# Nanobody designs against a bacterial tautomerase

Target, a bacterial tautomerase: MPYLQLDVPTRYPVELKRQAALRFAALYARIMQTSIDRVTVGFRELGEGNLWSALGGEPEPAAILMCDVRSGRPPEQRAELAQALIDICVELLGLRSDRLVVEFTQHTGDEMYRAAGGWGPDWSKVEAETNTSV

Starting nanobody, numbered sequentially rather than by an antibody scheme: QVQLQESGGGLVQAGGSLRLSCAGSGRTSEINIMAWFRQAPGKEREFVSSINLGTGATVYRDSVKGRFTIARDNAANAVYLQMNSLKPEDTAVYYCAAKSVALGRQYWGQGTQVTVSS

The predicted pose of the binder on its target:
Amino acid sequence: MPYLQLDVPTRYPVELKRQAALRFAALYARIMQTSIDRVTVGFRELGEGNLWSALGGEPEPAAILMCDVRSGRPPEQRAELAQALIDICVELLGLRSDRLVVEFTQHTGDEMYRAAGGWGPDWSKVEAETNTSV
Amino acid sequence: QVQLQESGGGLVQAGGSLRLSCAGSGRTSEINIMAWFRQAPGKEREFVSSINLGTGATVYRDSVKGRFTIARDNAANAVYLQMNSLKPEDTAVYYCAAKSVALGRQYWGQGTQVTVSS
């Protein structure tokens, strides 16, 4: 089950976060060829002074978008997703693209567990082709 | 610092219209998002609408969608809220807010009273 977590040095109204979460989930489902109802979006509003990047030697406020996905997703697919998520952050949330990084973590199906059904399946190219077929 | 000044509040009959304005002064070049909030007596302050000053993207509270319009003034770091089809439940003090996302800061105006009579 994919988890998208946005860490920011500020706070946003719930309505803005709801719209961002919807846009993130819809983009993920389209680009990653999966169901939108599998996507979880989290916001960590760390507040002023609690998230920094030392890029260029001077610490500056920054944001990080963490994407936890199943192993095996092609790098070019993940890059397309990362850029599309950055664009939403700029458009809706006023983040700067040069102060936002997308970090991927990857896991196997037996690293995600649910009370209903237990361990999840691994990702495969066959699954992606099936999910996009009508 | 950023200072915000609201104007345009007042008394109006149900079904009427008002236009609120918010002008920013001071170090406004760092402001990314401007918004309107409102607070009725005995209630928590609630989000009404926002606009991203760079992209023009807008967000609305569901209860005002289609009745209220937020727009930026070309005079930069200034916004207005056009409120149409006003209802008594829209009665509140309306606050302008401005956010510097880069600095992680938010600034508030003093508020303007909107009263909608039956």

All structures and effects described here are predictions from a structural model and have not been verified by experiment.

Design 1. Thr55→Asn + Ala57→Ile ranked far worse than the parent sequence, here the starting nanobody. Both original CDR2 residues packed against target Glu91, and Thr55 also hydrogen-bonded to its backbone. The variant could not be placed reliably on the target. Larger side chains may have crowded this helix, but the two effects could not be separated.

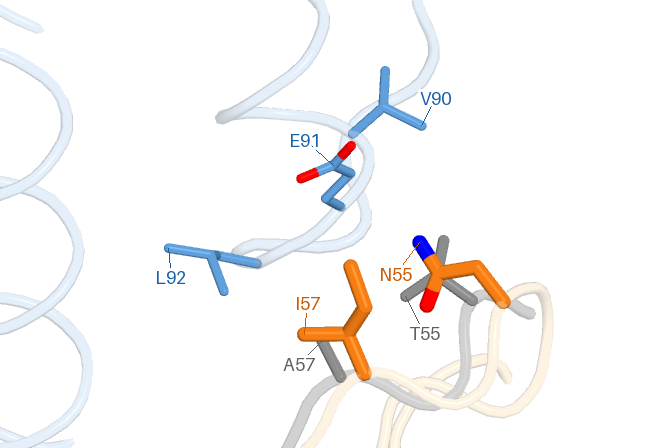
Thr55→Asn + Ala57→Ile near target Val90, Glu91 and Leu92, with old side chains in gray, new ones in orange and target residues in blue. Each close-up shows one of several predicted models, with close polar atoms joined by dashes; the text goes by what most predictions agree on, which may be fewer bonds.

Design 2. With Gln106→Lys, the modelled interface deteriorated sharply. This CDR3 glutamine had only grazed target Arg11, yet the variant had no dependable binding pose. Repulsion between lysine and arginine was a possible cause, although so light a contact hardly explained the size of the loss.

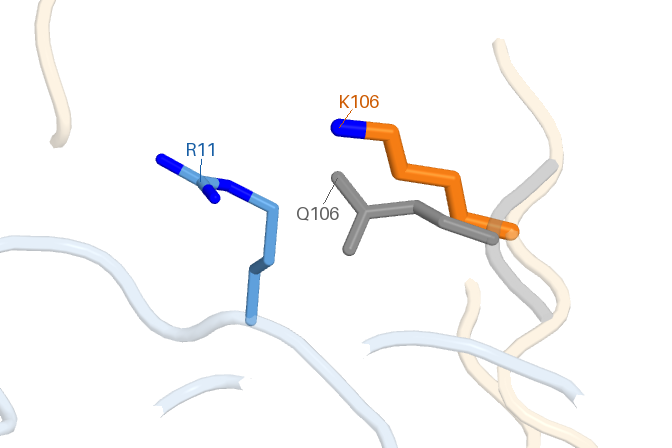
Gln106→Lys beside target Arg11.

Design 3. Val101→Gln + Gly104→Pro was strongly disfavored by the calculation. In CDR3, Val101 had packed against target Tyr12, Gly94 and Leu95, while Gly104 brushed Pro9, Thr10 and Glu48. No convincing complex emerged. Glutamine may have been too polar for the valine's site, or proline may have distorted the loop.

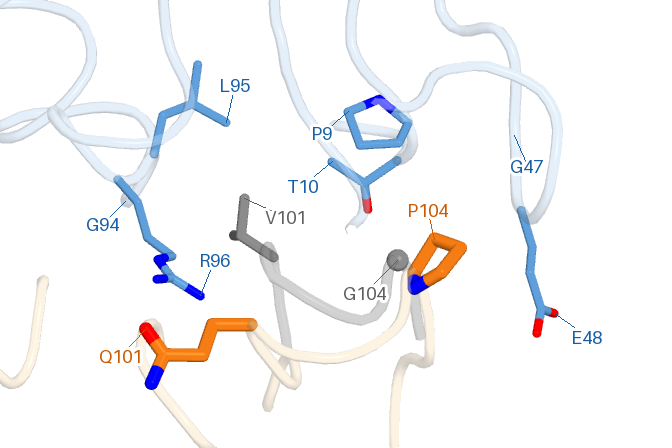
Val101→Gln + Gly104→Pro with target Pro9, Thr10, Glu48, Gly94 and Leu95.

Design 4. Ala102→Arg + Gly104→Ser left the ranking essentially unchanged and was not kept. Arg102 in CDR3 only skimmed target Pro61, as alanine had, and Arg96. Ser104 went beyond glycine's faint contacts, hydrogen-bonding to the backbone of target Pro9 and packing on Glu48, without a net benefit.

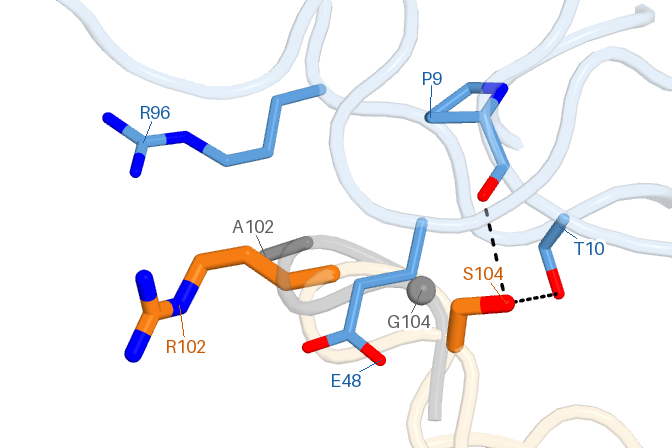
Ala102→Arg + Gly104→Ser with target Pro9, Thr10, Glu48 and Arg96.

Design 5. Asn52→Tyr ranked far below the parent sequence. The CDR2 asparagine had hydrogen-bonded to the backbone of target Val90 and Glu91, and without it the model found no trustworthy pose. A small amide suits exposed backbone near a helix end, and a bulky ring probably could not reproduce that geometry.

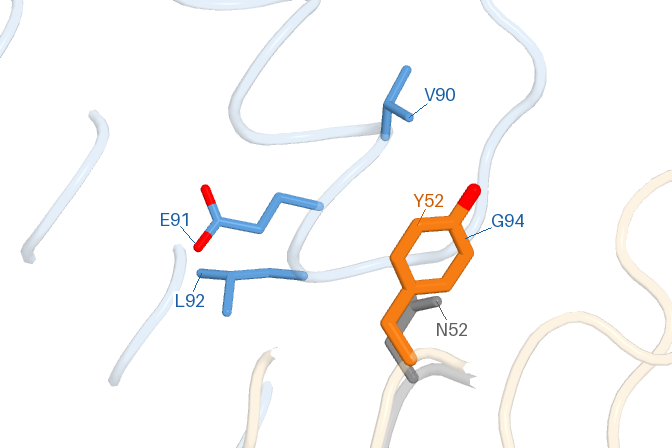
Asn52→Tyr with target Val90, Glu91, Leu92 and Gly94.

Design 6. The calculation heavily disfavored Val59→Ser. Val59 in CDR2 had rested on Glu15, Leu16 and Gln19 of a target helix, whereas the serine variant's position on the target was uncertain. The smaller, polar side chain likely gave up useful hydrophobic packing.

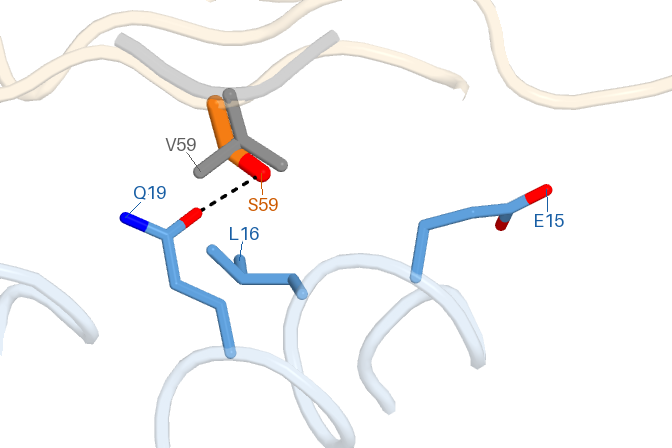
Val59→Ser with target Glu15, Leu16 and Gln19.

Design 7. Ser50→His + Arg105→Tyr ranked worse. In CDR2, His50 packed on target Leu16, which serine had hardly reached, and hydrogen-bonded to the Leu92 backbone. In CDR3, Tyr105 packed on target Pro13, but arginine's salt bridge to Glu48 was gone. Binder Ile33, Thr55 and Val59 also lost some packing. These losses apparently outweighed the gains, which included new hydrogen bonds from binder Asn32 and Tyr60.

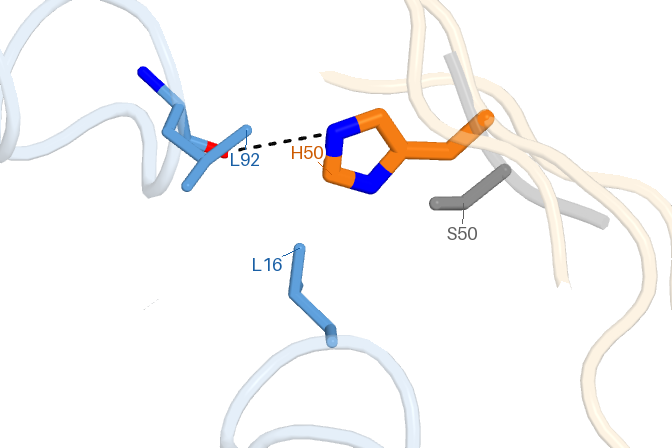
Ser50→His with target Leu16 and Leu92.

Design 8. The modelled interface deteriorated greatly with Val59→Thr + Gln106→Ala, and no reliable pose remained. Threonine kept valine's shape but put a hydroxyl where it had packed on target Glu15, Leu16 and Gln19. Alanine removed the amide near target Arg11. Both positions had been sensitive to single edits, so either could have been responsible.

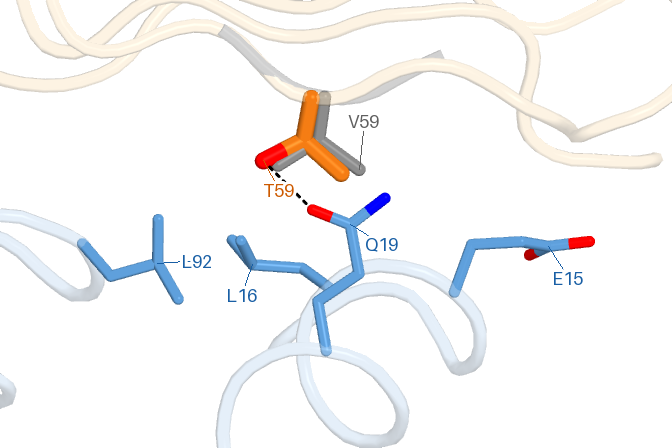
Val59→Thr with target Glu15, Leu16, Gln19 and Leu92.

Design 9. Ile33→Arg ranked much worse than the parent sequence. Ile33 in CDR1 had packed on target Leu93, and the variant could not be docked with confidence. A long, charged side chain was probably a poor match for this hydrophobic spot.

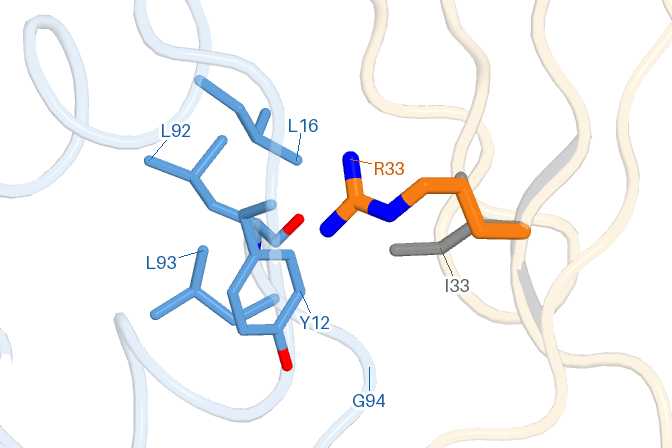
Ile33→Arg, laid onto the parent sequence's pose, with target Tyr12, Leu16, Leu92, Leu93 and Gly94.

Design 10. Thr55→Val + Arg105→Gly was also strongly disfavored, leaving no credible pose. Valine lacked the hydroxyl that let Thr55 hydrogen-bond to the backbone of target Glu91, and glycine could not replace Arg105's salt bridge to target Glu48. Either loss, or added flexibility in CDR3, may have mattered.

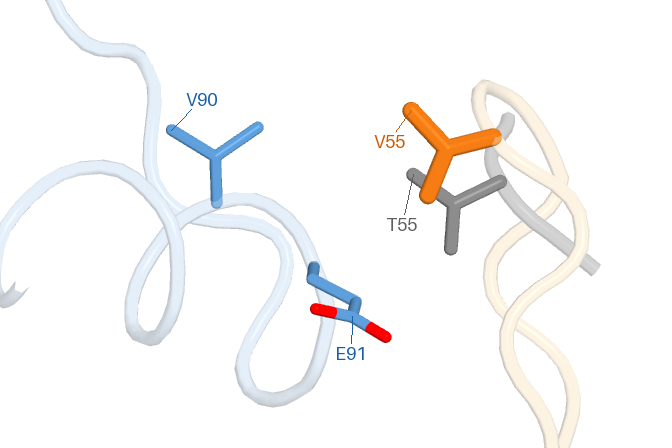
Thr55→Val with target Val90 and Glu91.

Design 11. With Ile33→Met + Leu103→Lys, the modelled interface improved, and this design became the parent sequence. Met33 kept isoleucine's packing on target Leu93 and extended it to Gly94, whose backbone gained a hydrogen bond from binder Asn32. Lys103 in CDR3 stayed peripheral, near target Glu48 and now Pro61. Binder Lys99 lost its hydrogen bond to target Thr10, and Val59 loosened from target Glu15. Methionine's flexible, nonpolar reach may have helped, as may lysine's charge near the glutamate, but neither was tested alone.

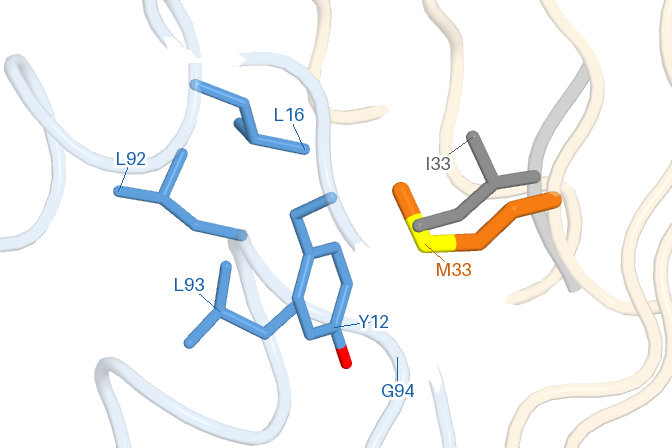
Ile33→Met with target Tyr12, Leu16, Leu92, Leu93 and Gly94.

Design 12. Gly104→Asp ranked about level with the parent sequence and was dropped. Where glycine had made little contact, aspartate packed on target Pro9, Thr10, Gly47 and Glu48 and hydrogen-bonded to Thr10 and the Glu48 backbone. However, binder Arg61 lost its salt bridge to target Glu15, binder Asp62 came close to that like charge, and Val101 left target Leu95. Gains and losses seemed to cancel.

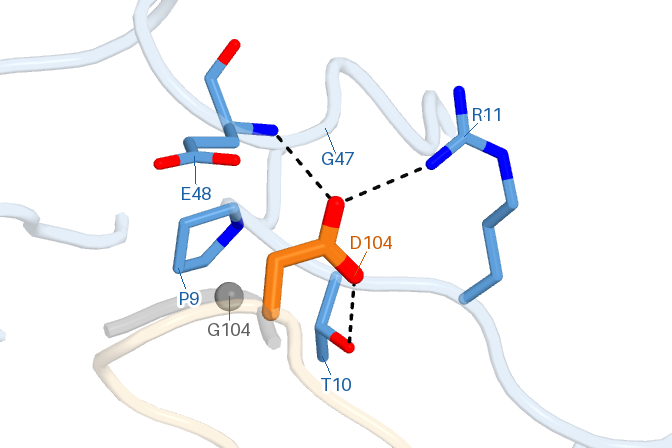
Gly104→Asp with target Pro9, Thr10, Arg11, Gly47 and Glu48.

Design 13. The calculation favored Lys99→Ala, which was carried forward. The CDR3 lysine had hydrogen-bonded to the backbone of target Arg11, while alanine made no consistent contact. Binder Gln106 took over bonding to that backbone, although Met33 slipped off target Leu93. Removing a positive charge near the arginine, or the cost of burying it, may have explained the gain.

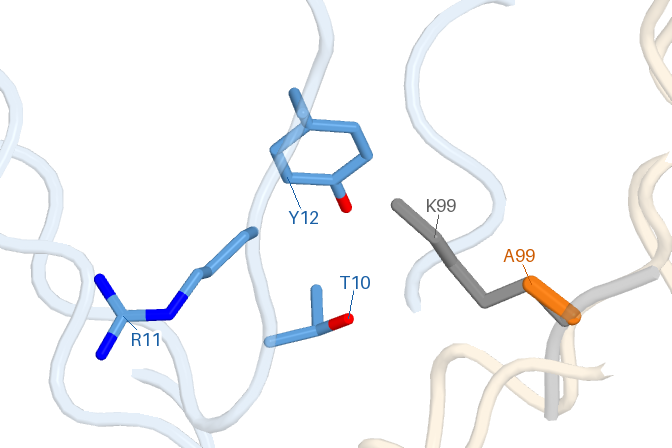
Lys99→Ala with target Thr10, Arg11 and Tyr12.

Design 14. Val59→Leu ranked worse and was not retained. In the parent sequence's model, valine packed on target Glu15 and Leu16, and leucine reached Gln19 as well. The contacts did not explain the decline. Together with the serine result, it suggested that this position needed valine's compact shape as well as its hydrophobicity.

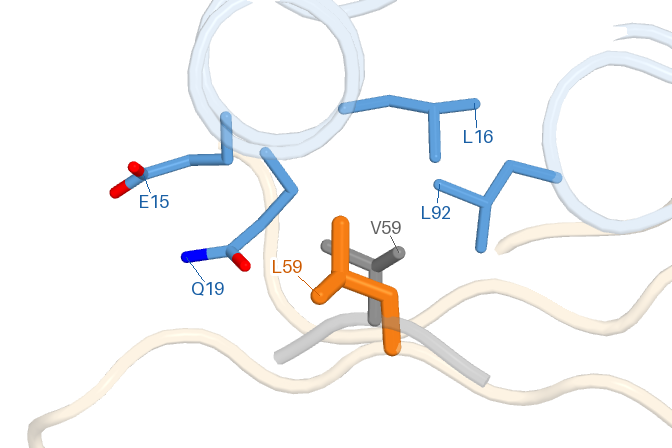
Val59→Leu with target Glu15, Leu16, Gln19 and Leu92.

Design 15. Val101→Thr + Gly104→Gln caused a large deterioration of the modelled interface, with no well-defined pose. Threonine added polarity where valine had packed on target Tyr12, Gly94 and Leu95, and glutamine added bulk near Pro9, Thr10 and Glu48. Because position 104 had tolerated serine and aspartate, suspicion fell more on the loss of Val101, though that edit was not isolated.

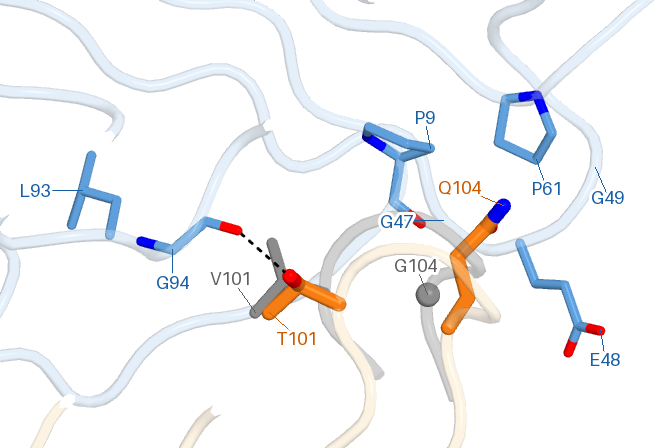
Val101→Thr + Gly104→Gln with target Pro9, Gly47, Glu48, Pro61, Leu93 and Gly94.

Design 16. Ala99→Met + Ala102→Tyr ranked better and was kept. Unlike alanine, Met99 packed on target Tyr12, and it did so without restoring a charge. Ala102 had only brushed the target, but Tyr102 packed on Pro61, Ala62, Leu95, Arg96 and Arg99 and hydrogen-bonded to the backbone of both arginines. Binder Met33 regained target Leu93, and Val101 shifted from target Gly94 and Leu95 toward Thr10. Tyrosine's broad ring and hydroxyl appeared well suited to this patch, although the gain belonged to the pair of edits.

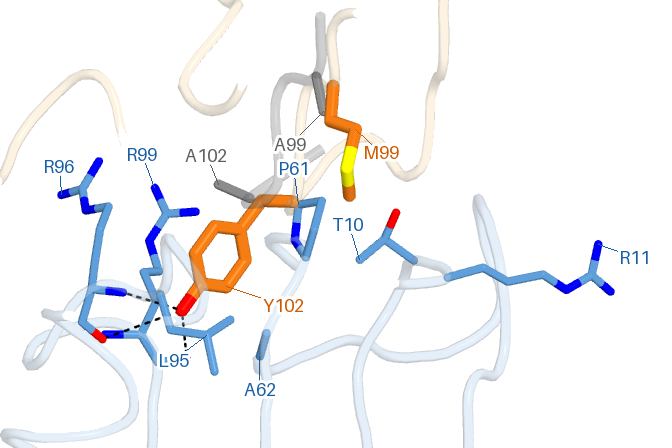
Ala99→Met + Ala102→Tyr with target Thr10, Arg11, Pro61, Ala62, Leu95, Arg96 and Arg99.

The best design overall was design 16, which differed from the starting nanobody by Ile33→Met + Lys99→Met + Ala102→Tyr + Leu103→Lys. It ranked far better than the start and had a confidently predicted interface.

Final sequence: QVQLQESGGGLVQAGGSLRLSCAGSGRTSEINMMAWFRQAPGKEREFVSSINLGTGATVYRDSVKGRFTIARDNAANAVYLQMNSLKPEDTAVYYCAAMSVYKGRQYWGQGTQVTVSS

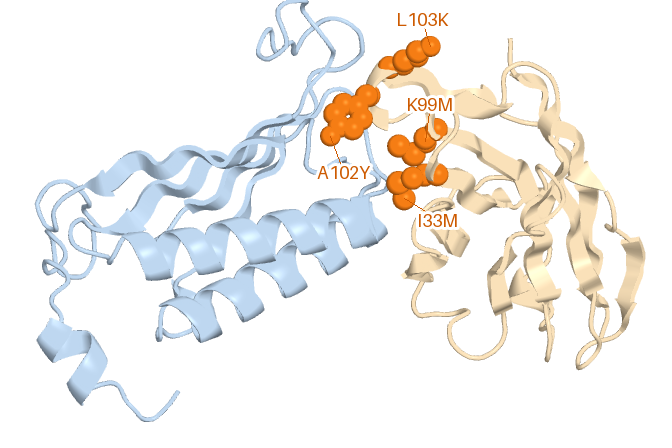
The final complex, with the target in pale blue, the binder in pale orange and side chains that differ from the start as orange spheres.

The predictions favored a binder that met the target's Val90–Gly94 stretch with small polar groups and nonpolar packing. Binder Asn32, Asn52 and Thr55 hydrogen-bonded to its backbone, while Met33 and Ala57 packed against it. Framework Phe37 and Phe47 covered target Pro13, and compact Val59 lay on target Leu16 and Gln19. In CDR3, the calculation favored uncharged position 99 and nonpolar Val101 against target Tyr12, in a design that also placed Tyr102 between target Pro61 and Arg96 and kept Gln106 at the Arg11 backbone. Binder Arg105 and Asp62 formed salt bridges with target Glu48 and Arg18, respectively.

The predictions argued against positive charge at binder positions 33, 99 and 106, an aromatic ring at 52, and either serine or leucine at 59. On the weaker evidence of paired edits, they also disfavored polar residues at 101 and replacing Thr55 or Arg105. Extra contacts at position 104 brought no predicted advantage.